The target is a MAPEG family protein from leotiomyceta.

Target sequence: MPSNSLNYPLLAIPAYYVFSLIPHGYAGSLLSSNGYKVNNANPKASLSPDAVKGKVPDAIFQKYQRAENAQSNNMEQLPLFATAVLASIVAERTTAVGLGREVVSGDATGLTTFVAAWFAVRTAYVVSYVQIADHATSFVRSSFWAVGSGLAVYQIYKAAALLG

Starting minibinder: HHHDDDDEEEEAKTKRFIALIPKAMSLVAALLANEYDAERGGPEHAEEHAEEQERLIAQMAEVIIELFVEDFLN

Predicted complex (target, then binder):
Amino acid sequence: MPSNSLNYPLLAIPAYYVFSLIPHGYAGSLLSSNGYKVNNANPKASLSPDAVKGKVPDAIFQKYQRAENAQSNNMEQLPLFATAVLASIVAERTTAVGLGREVVSGDATGLTTFVAAWFAVRTAYVVSYVQIADHATSFVRSSFWAVGSGLAVYQIYKAAALLG
Amino acid sequence: HHHDDDDEEEEAKTKRFIALIPKAMSLVAALLANEYDAERGGPEHAEEHAEEQERLIAQMAEVIIELFVEDFLN
């Protein structure tokens, strides 16, 4: 049987990993554009706040910190997202086998919709954290975080209900 | 003096955020509503909901790409 079809929702996990690194790459570009050389042989040390402070204008340093914080938050969310995707795939495949049905692109848990919504909400979170310094956006940022986390928790619930 | 240029750039990014993020969230709501409707519809409407899902995802991808290109690459 040909194996050319891909489980596109599963690929969302590595895609989110790459997405989660975008703020880190941006933070590095901010520093290099403002005269700070990132040491690629030891990038974690050369990107630490202690190493960077005082080497660039303060507004650039603050934006760099927000980008690094956004990246850290993205990585903290990776296990929740990955669990939601994997649990949904397992639930769909187990149910399809039990009913004697082929797995189709329409999903029993709404996984494709969840993945699309996750990326949109996480994009809003990252943009509001990194690009906007205004204190008034902190509730907006927290709301995007809460919506994304809630979508993932609900997705796991749907997978659990289907499995159960 | 340098702060004036940085303040204008930050205001422009804030204005773009205000314009694009609600559109992205509106598309999320439409996706969720389409999924809810698909769960309630019979198989005779399944293709319509799948086509609507694809259309909404394409529009959402355009908005997300515009946010990243304009905000992170410019």

Every structure and change in binding described here is computed rather than measured.

## Phe72→Gln

The binder's Phe72 rests against target Tyr26, Val126, Val130 and Gln131. Does Phe72→Gln undermine what the starting design does well?

Prediction: Yes, it undermines binding, so the start remains the working design. No reliable bound arrangement emerges, perhaps because polar glutamine suits this largely greasy patch poorly.

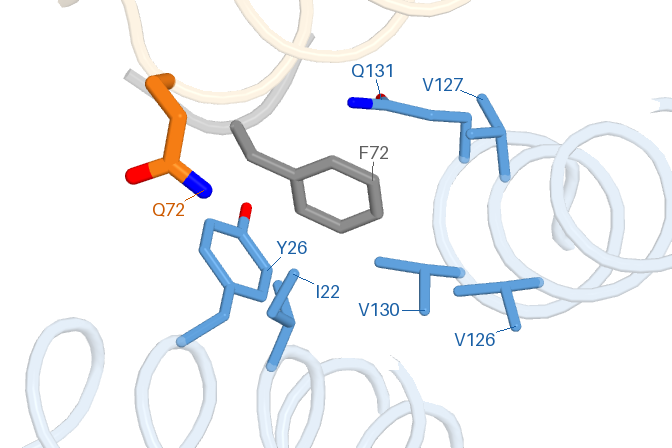
Phe72→Gln near target Tyr26 and Val126, with the old side chain gray, the new one orange and target residues blue. Each close-up shows one of several predicted models, with close polar atoms joined by dashes; the text counts only contacts that most of the models share.

## Phe17→Leu/Met60→Trp

Phe17, on the binder's first helix, touches target Val127 and Ile132; Met60, on its second, meets target Ala116 and Ala120. Is Phe17→Leu/Met60→Trp a stronger binder?

Prediction: No, weaker. Its placement is uncertain. Tryptophan may be too bulky, though either swap could be responsible.

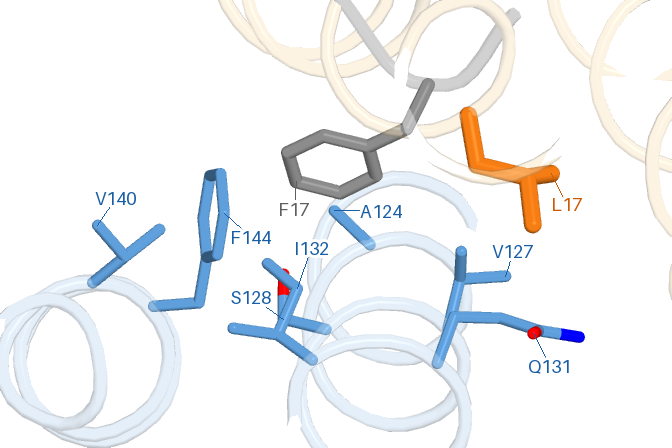
Phe17→Leu beside target Val127 and Ile132.

## Glu10→Arg/Phe72→Gln

Binder Glu10 forms a salt bridge with target Lys63, while Phe72 covers the target's Tyr26 patch. Does Glu10→Arg/Phe72→Gln weaken or strengthen the grip?

Prediction: It weakens it, leaving no dependable structure. Arginine could repel the lysine, but the glutamine swap is already unfavorable alone.

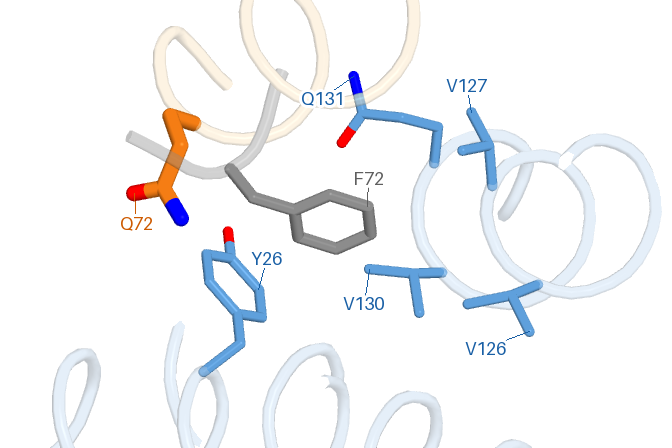
Phe72→Gln near target Tyr26 and Val130.

## Met60→Phe

Binder Met60 lies across target Ala116 and Ala120. Does Met60→Phe alone improve the fit?

Prediction: No, binding worsens sharply, and the binder cannot be placed with confidence. The small alanines probably bring the helices close, leaving room for flexible methionine but not a rigid ring.

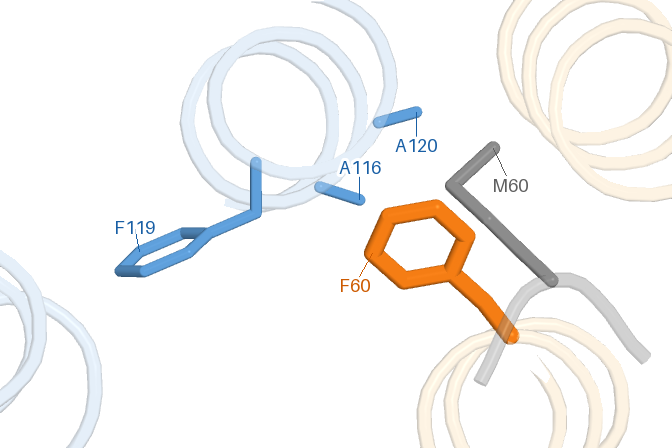
Met60→Phe opposite target Ala116, Phe119 and Ala120.

## Asp71→Thr

Binder Asp71 touches target Gln131 and makes a backbone hydrogen bond to it. Does Asp71→Thr improve recognition of the target?

Prediction: Yes, greatly, and this mutant becomes the working design. Threonine reaches target Val127 and Val130 as well as Gln131, and binder Phe72 trades target Val130 for Pro23. Replacing a charge with a methyl-bearing side chain likely suits the valines, outweighing the loss of the salt bridge to target Lys63.

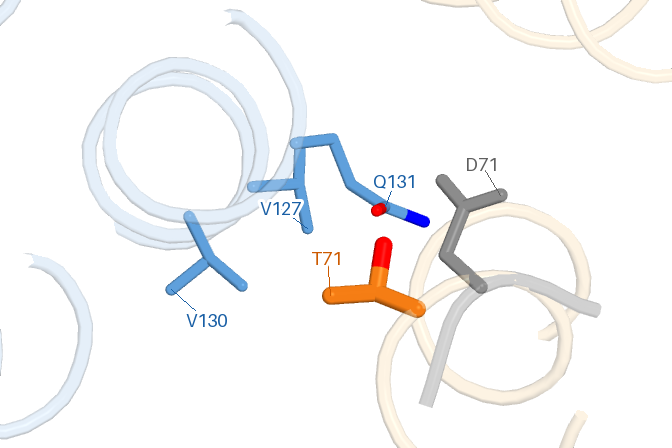
Asp71→Thr among target Val127, Val130 and Gln131.

## Phe68→Leu/Thr71→Val

Binder Phe68 contacts target Phe19 and Ile22, and Thr71 sits against target Val127, Val130 and Gln131. Does Phe68→Leu/Thr71→Val outperform the working design?

Prediction: No, it is on par and is not kept. Leucine touches target Phe19 and Thr123, while valine retains only Val127. The returning salt bridge to target Lys63 may offset lost packing.

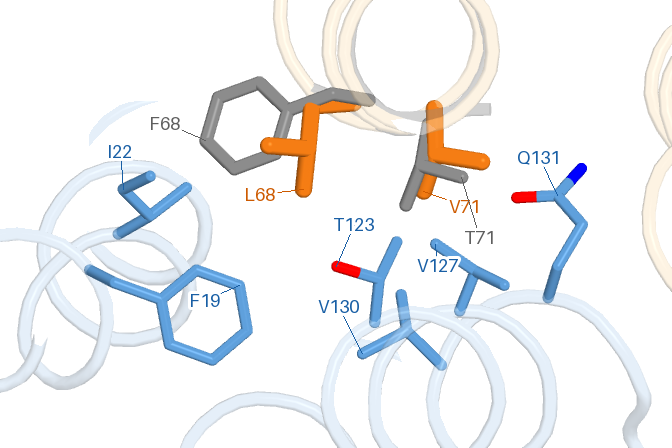
Phe68→Leu/Thr71→Val with target Phe19, Thr123 and Val127.

## Phe17→Tyr/Leu31→Met

Binder Phe17 now meets target Val127 and Gln131, and Leu31 touches target Thr113. Does Phe17→Tyr/Leu31→Met undermine the working design?

Prediction: Yes, severely. Tyrosine keeps the same partners, methionine shifts to target Ala116 and Ala117, and binder Glu39 loses its salt bridge. Burying tyrosine's hydroxyl could be costly, but the two effects cannot be separated.

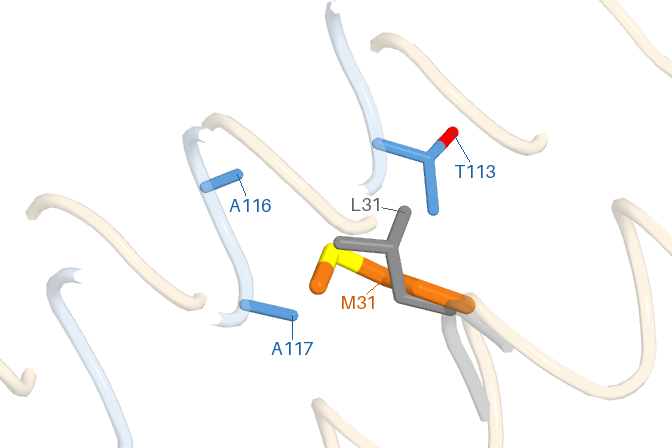
Leu31→Met near target Thr113, Ala116 and Ala117.

## Glu39→Asp/Phe68→Trp

Binder Glu39 pairs with target Lys158, and Phe68 leans on target Phe19 and Ile22. Is Glu39→Asp/Phe68→Trp a stronger binder?

Prediction: No, equivalent, so the working design stands. Tryptophan keeps both partners and adds a hydrogen bond to target Thr123, while the shorter aspartate loses the lysine. These changes may cancel, or both may matter little.

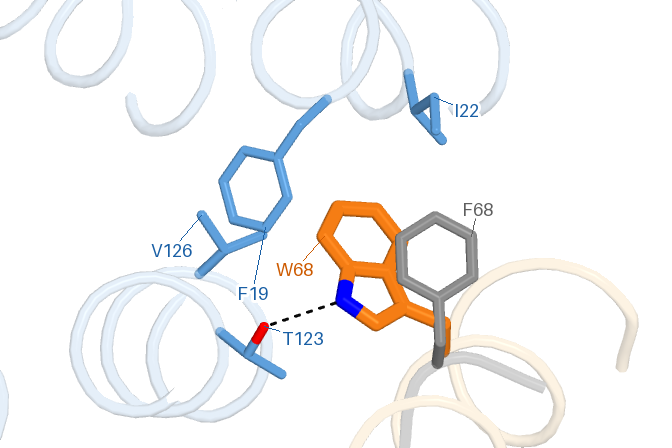
Phe68→Trp beside target Phe19, Ile22 and Thr123.

## Glu39→Arg/Phe68→Trp

Glu39→Arg/Phe68→Trp reverses the charge facing target Lys158 and again enlarges the ring against target Phe19 and Ile22. Does it loosen or tighten the grip?

Prediction: Neither, and the swaps are set aside. Tryptophan again bonds to target Thr123, while arginine sits near the like-charged lysine. Tolerance of either charge suggests that this salt bridge contributes little.

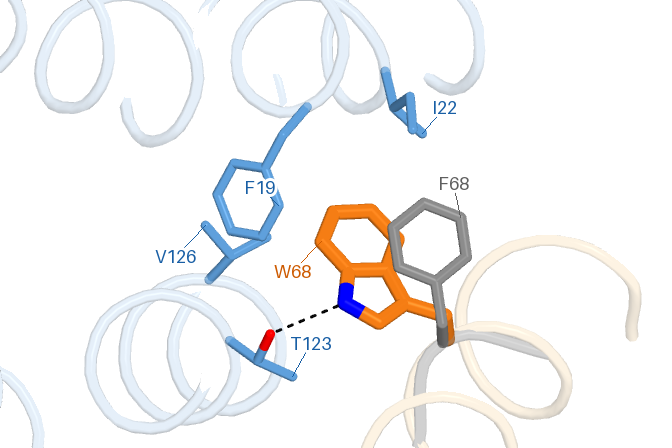
Phe68→Trp with target Phe19, Thr123 and Val126.

## Glu44→Asp/Thr71→Val

Glu44, in a binder loop, has no lasting target contact; Thr71 meets target Val127, Val130 and Gln131. Does Glu44→Asp/Thr71→Val improve complementarity?

Prediction: No, binding is much worse. Valine touches only target Val127, and binder Leu67 and Phe72 each lose some packing. Valine was tolerated alongside Phe68→Leu, so the loop swap may matter, but the contacts do not explain so large a drop.

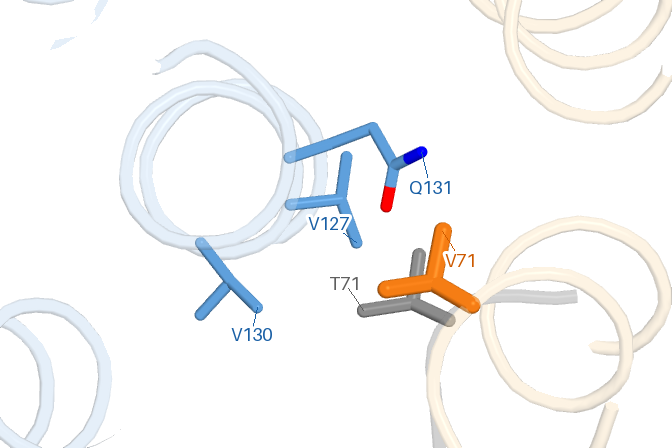
Thr71→Val near target Val127, Val130 and Gln131.

## Ile21→Gln/Phe72→Trp

Binder Ile21 touches target Phe144, and Phe72 nestles among target Ile22, Pro23, Tyr26 and Val126. Does Ile21→Gln/Phe72→Trp improve recognition?

Prediction: No, recognition worsens greatly. Glutamine stays against target Phe144, while tryptophan exchanges target Pro23 for Val127 and Val130. A polar amide on a hydrophobic surface, an oversized ring, or both could be the cause.

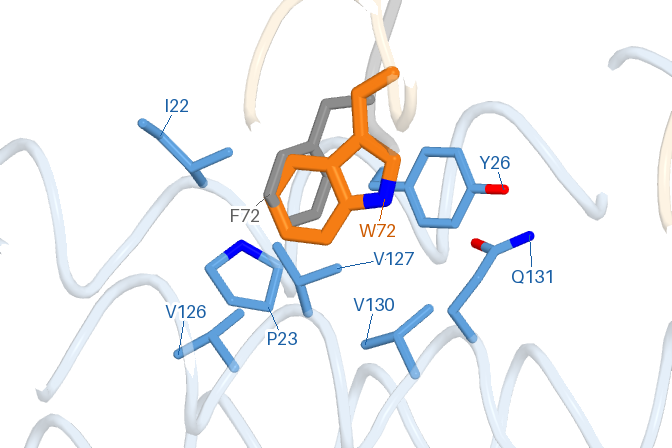
Phe72→Trp among target Ile22, Pro23, Tyr26 and Val126.

## Met25→Tyr

Binder Met25 lies against target Val121 and Phe144. Does Met25→Tyr outperform the working design?

Prediction: No, it falls far short. Tyrosine keeps target Phe144 and hydrogen-bonds to Ser143 but leaves Val121, and binder Val28 loses target Ala117. The stiff ring probably disrupts packing worth more than the new bond.

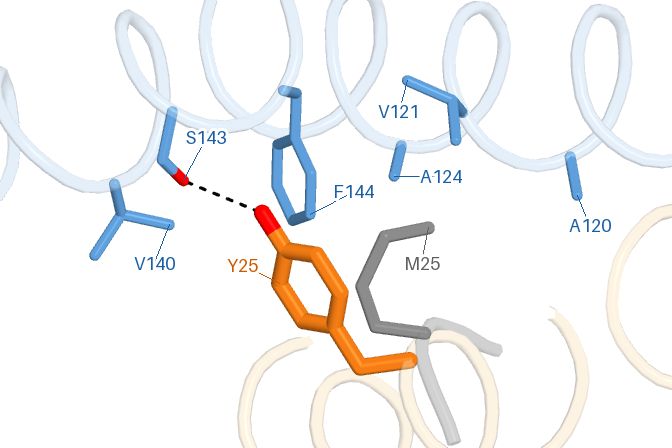
Met25→Tyr near target Val121, Ser143 and Phe144.

## Phe17→Val/Thr71→Val

Binder Phe17 and Thr71 both touch target Val127 and Gln131, with the threonine also reaching Val130. Does Phe17→Val/Thr71→Val undermine that arrangement?

Prediction: No, it builds on it, binding better and becoming the working design. Both valines keep those partners, and binder Glu10 gains a salt bridge to target Lys63 and a hydrogen bond to Gln131. Those bonds also appear in mutants that fail to improve, so compact nonpolar packing may be the better explanation. Neither swap can take sole credit.

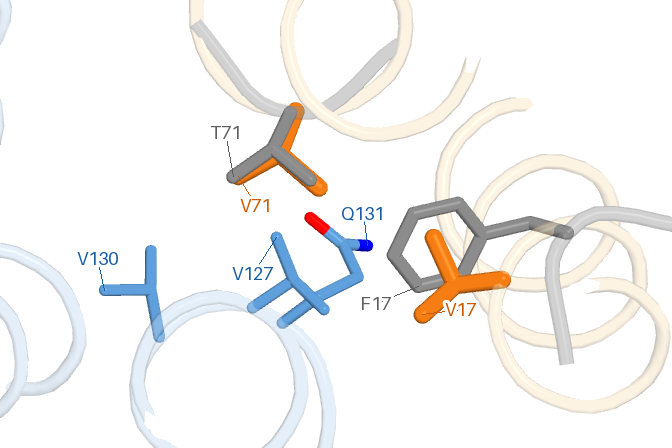
Phe17→Val/Thr71→Val around target Val127, Val130 and Gln131.

## His45→Lys/Gln53→Arg

The binder's loop residue His45 has no stable partner, while its Gln53 touches target Thr112 and hydrogen-bonds to Thr113. Is His45→Lys/Gln53→Arg a stronger binder?

Prediction: No, equivalent, and it is not carried forward. Arginine keeps the packing without the hydrogen bond, suggesting that bond is dispensable.

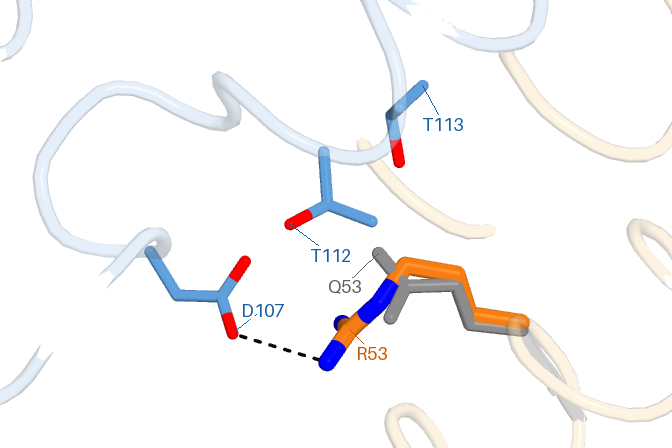
Gln53→Arg near target Asp107, Thr112 and Thr113.

## Leu31→Phe/Leu32→Val

Binder Leu31 and Leu32 contact target Thr113 and Leu151, respectively. Does Leu31→Phe/Leu32→Val weaken or strengthen the grip?

Prediction: Neither, so both leucines stay. Phenylalanine spreads onto target Ala116 and Ala117, and valine still reaches Leu151. Binder Ile21 and Met25 trade some partners, so packing seems redistributed rather than improved.

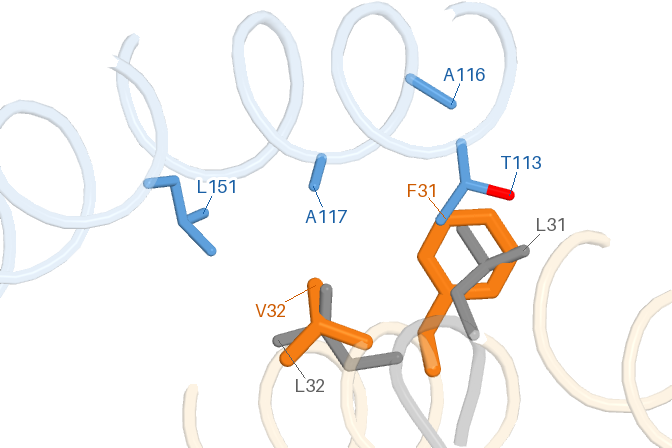
Leu31→Phe/Leu32→Val with target Thr113, Ala116, Ala117 and Leu151.

## Phe72→Tyr

Binder Phe72 now touches target Ile22, Pro23, Tyr26, Val126 and Val130. Does Phe72→Tyr improve the fit?

Prediction: No, binding is essentially unchanged, and phenylalanine stays. Tyrosine retains only target Ile22 and Tyr26, but a new backbone hydrogen bond from binder Val71 to target Tyr26 may compensate.

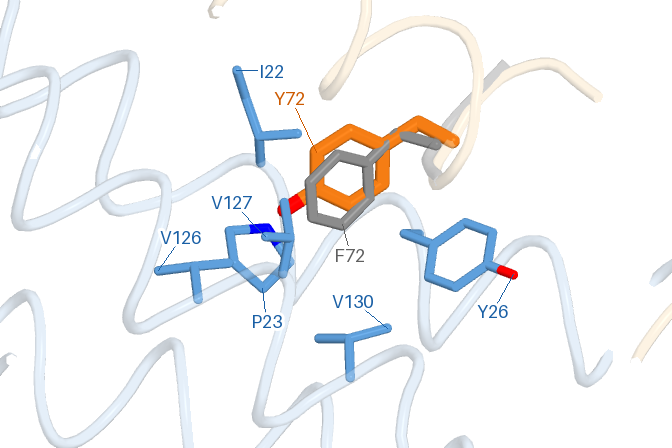
Phe72→Tyr beside target Ile22, Pro23 and Tyr26.

## Glu35→Asn/Phe68→Leu

Binder Glu35 touches target Gly110 and hydrogen-bonds to Thr113; Phe68 meets target Phe19, Ile22 and Thr123. Does Glu35→Asn/Phe68→Leu improve recognition?

Prediction: No, recognition is about the same, and neither swap is kept. Asparagine touches target Thr113 without the hydrogen bond, and leucine holds Phe19 and Thr123, which apparently suffices.

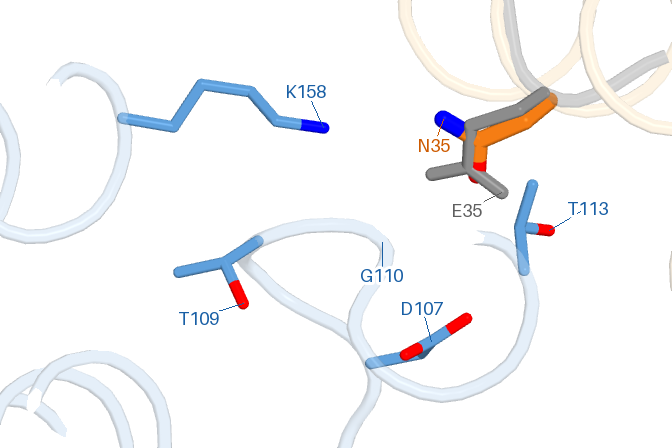
Glu35→Asn near target Gly110 and Thr113.

## What this target wants

The top-ranked design carries Phe17→Val/Asp71→Val and is predicted to bind far better than the start, with a confidently modelled interface.

Final sequence: HHHDDDDEEEEAKTKRVIALIPKAMSLVAALLANEYDAERGGPEHAEEHAEEQERLIAQMAEVIIELFVEVFLN

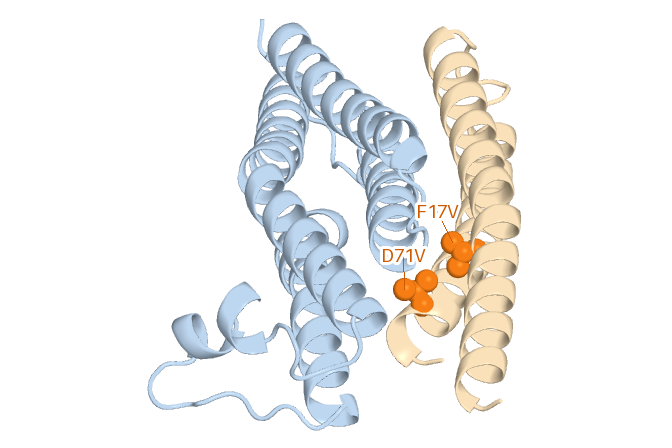
The whole complex, with the target pale blue, the binder pale orange and the Phe17→Val/Asp71→Val side chains as orange spheres.

The predictions favor a closely fitted hydrophobic face across both binder helices. The clearest preference is for a small, uncharged, branched residue at binder position 71, against target Val127 and Val130: threonine, or valine when paired with valine at 17. Position 72 favors phenylalanine or tyrosine against target Ile22 and Tyr26. Flexible methionines suit positions 25 and 60, and nonpolar Ile21 is worth keeping against target Phe144.

Binder position 68 accepts several hydrophobic sizes, and the polar contacts at 35, 39 and 53 look negotiable, although that evidence comes from paired swaps. The predictions argue against aspartate at 71, glutamine at 72 and aromatic rings at 25 or 60, even when a ring brings a new hydrogen bond.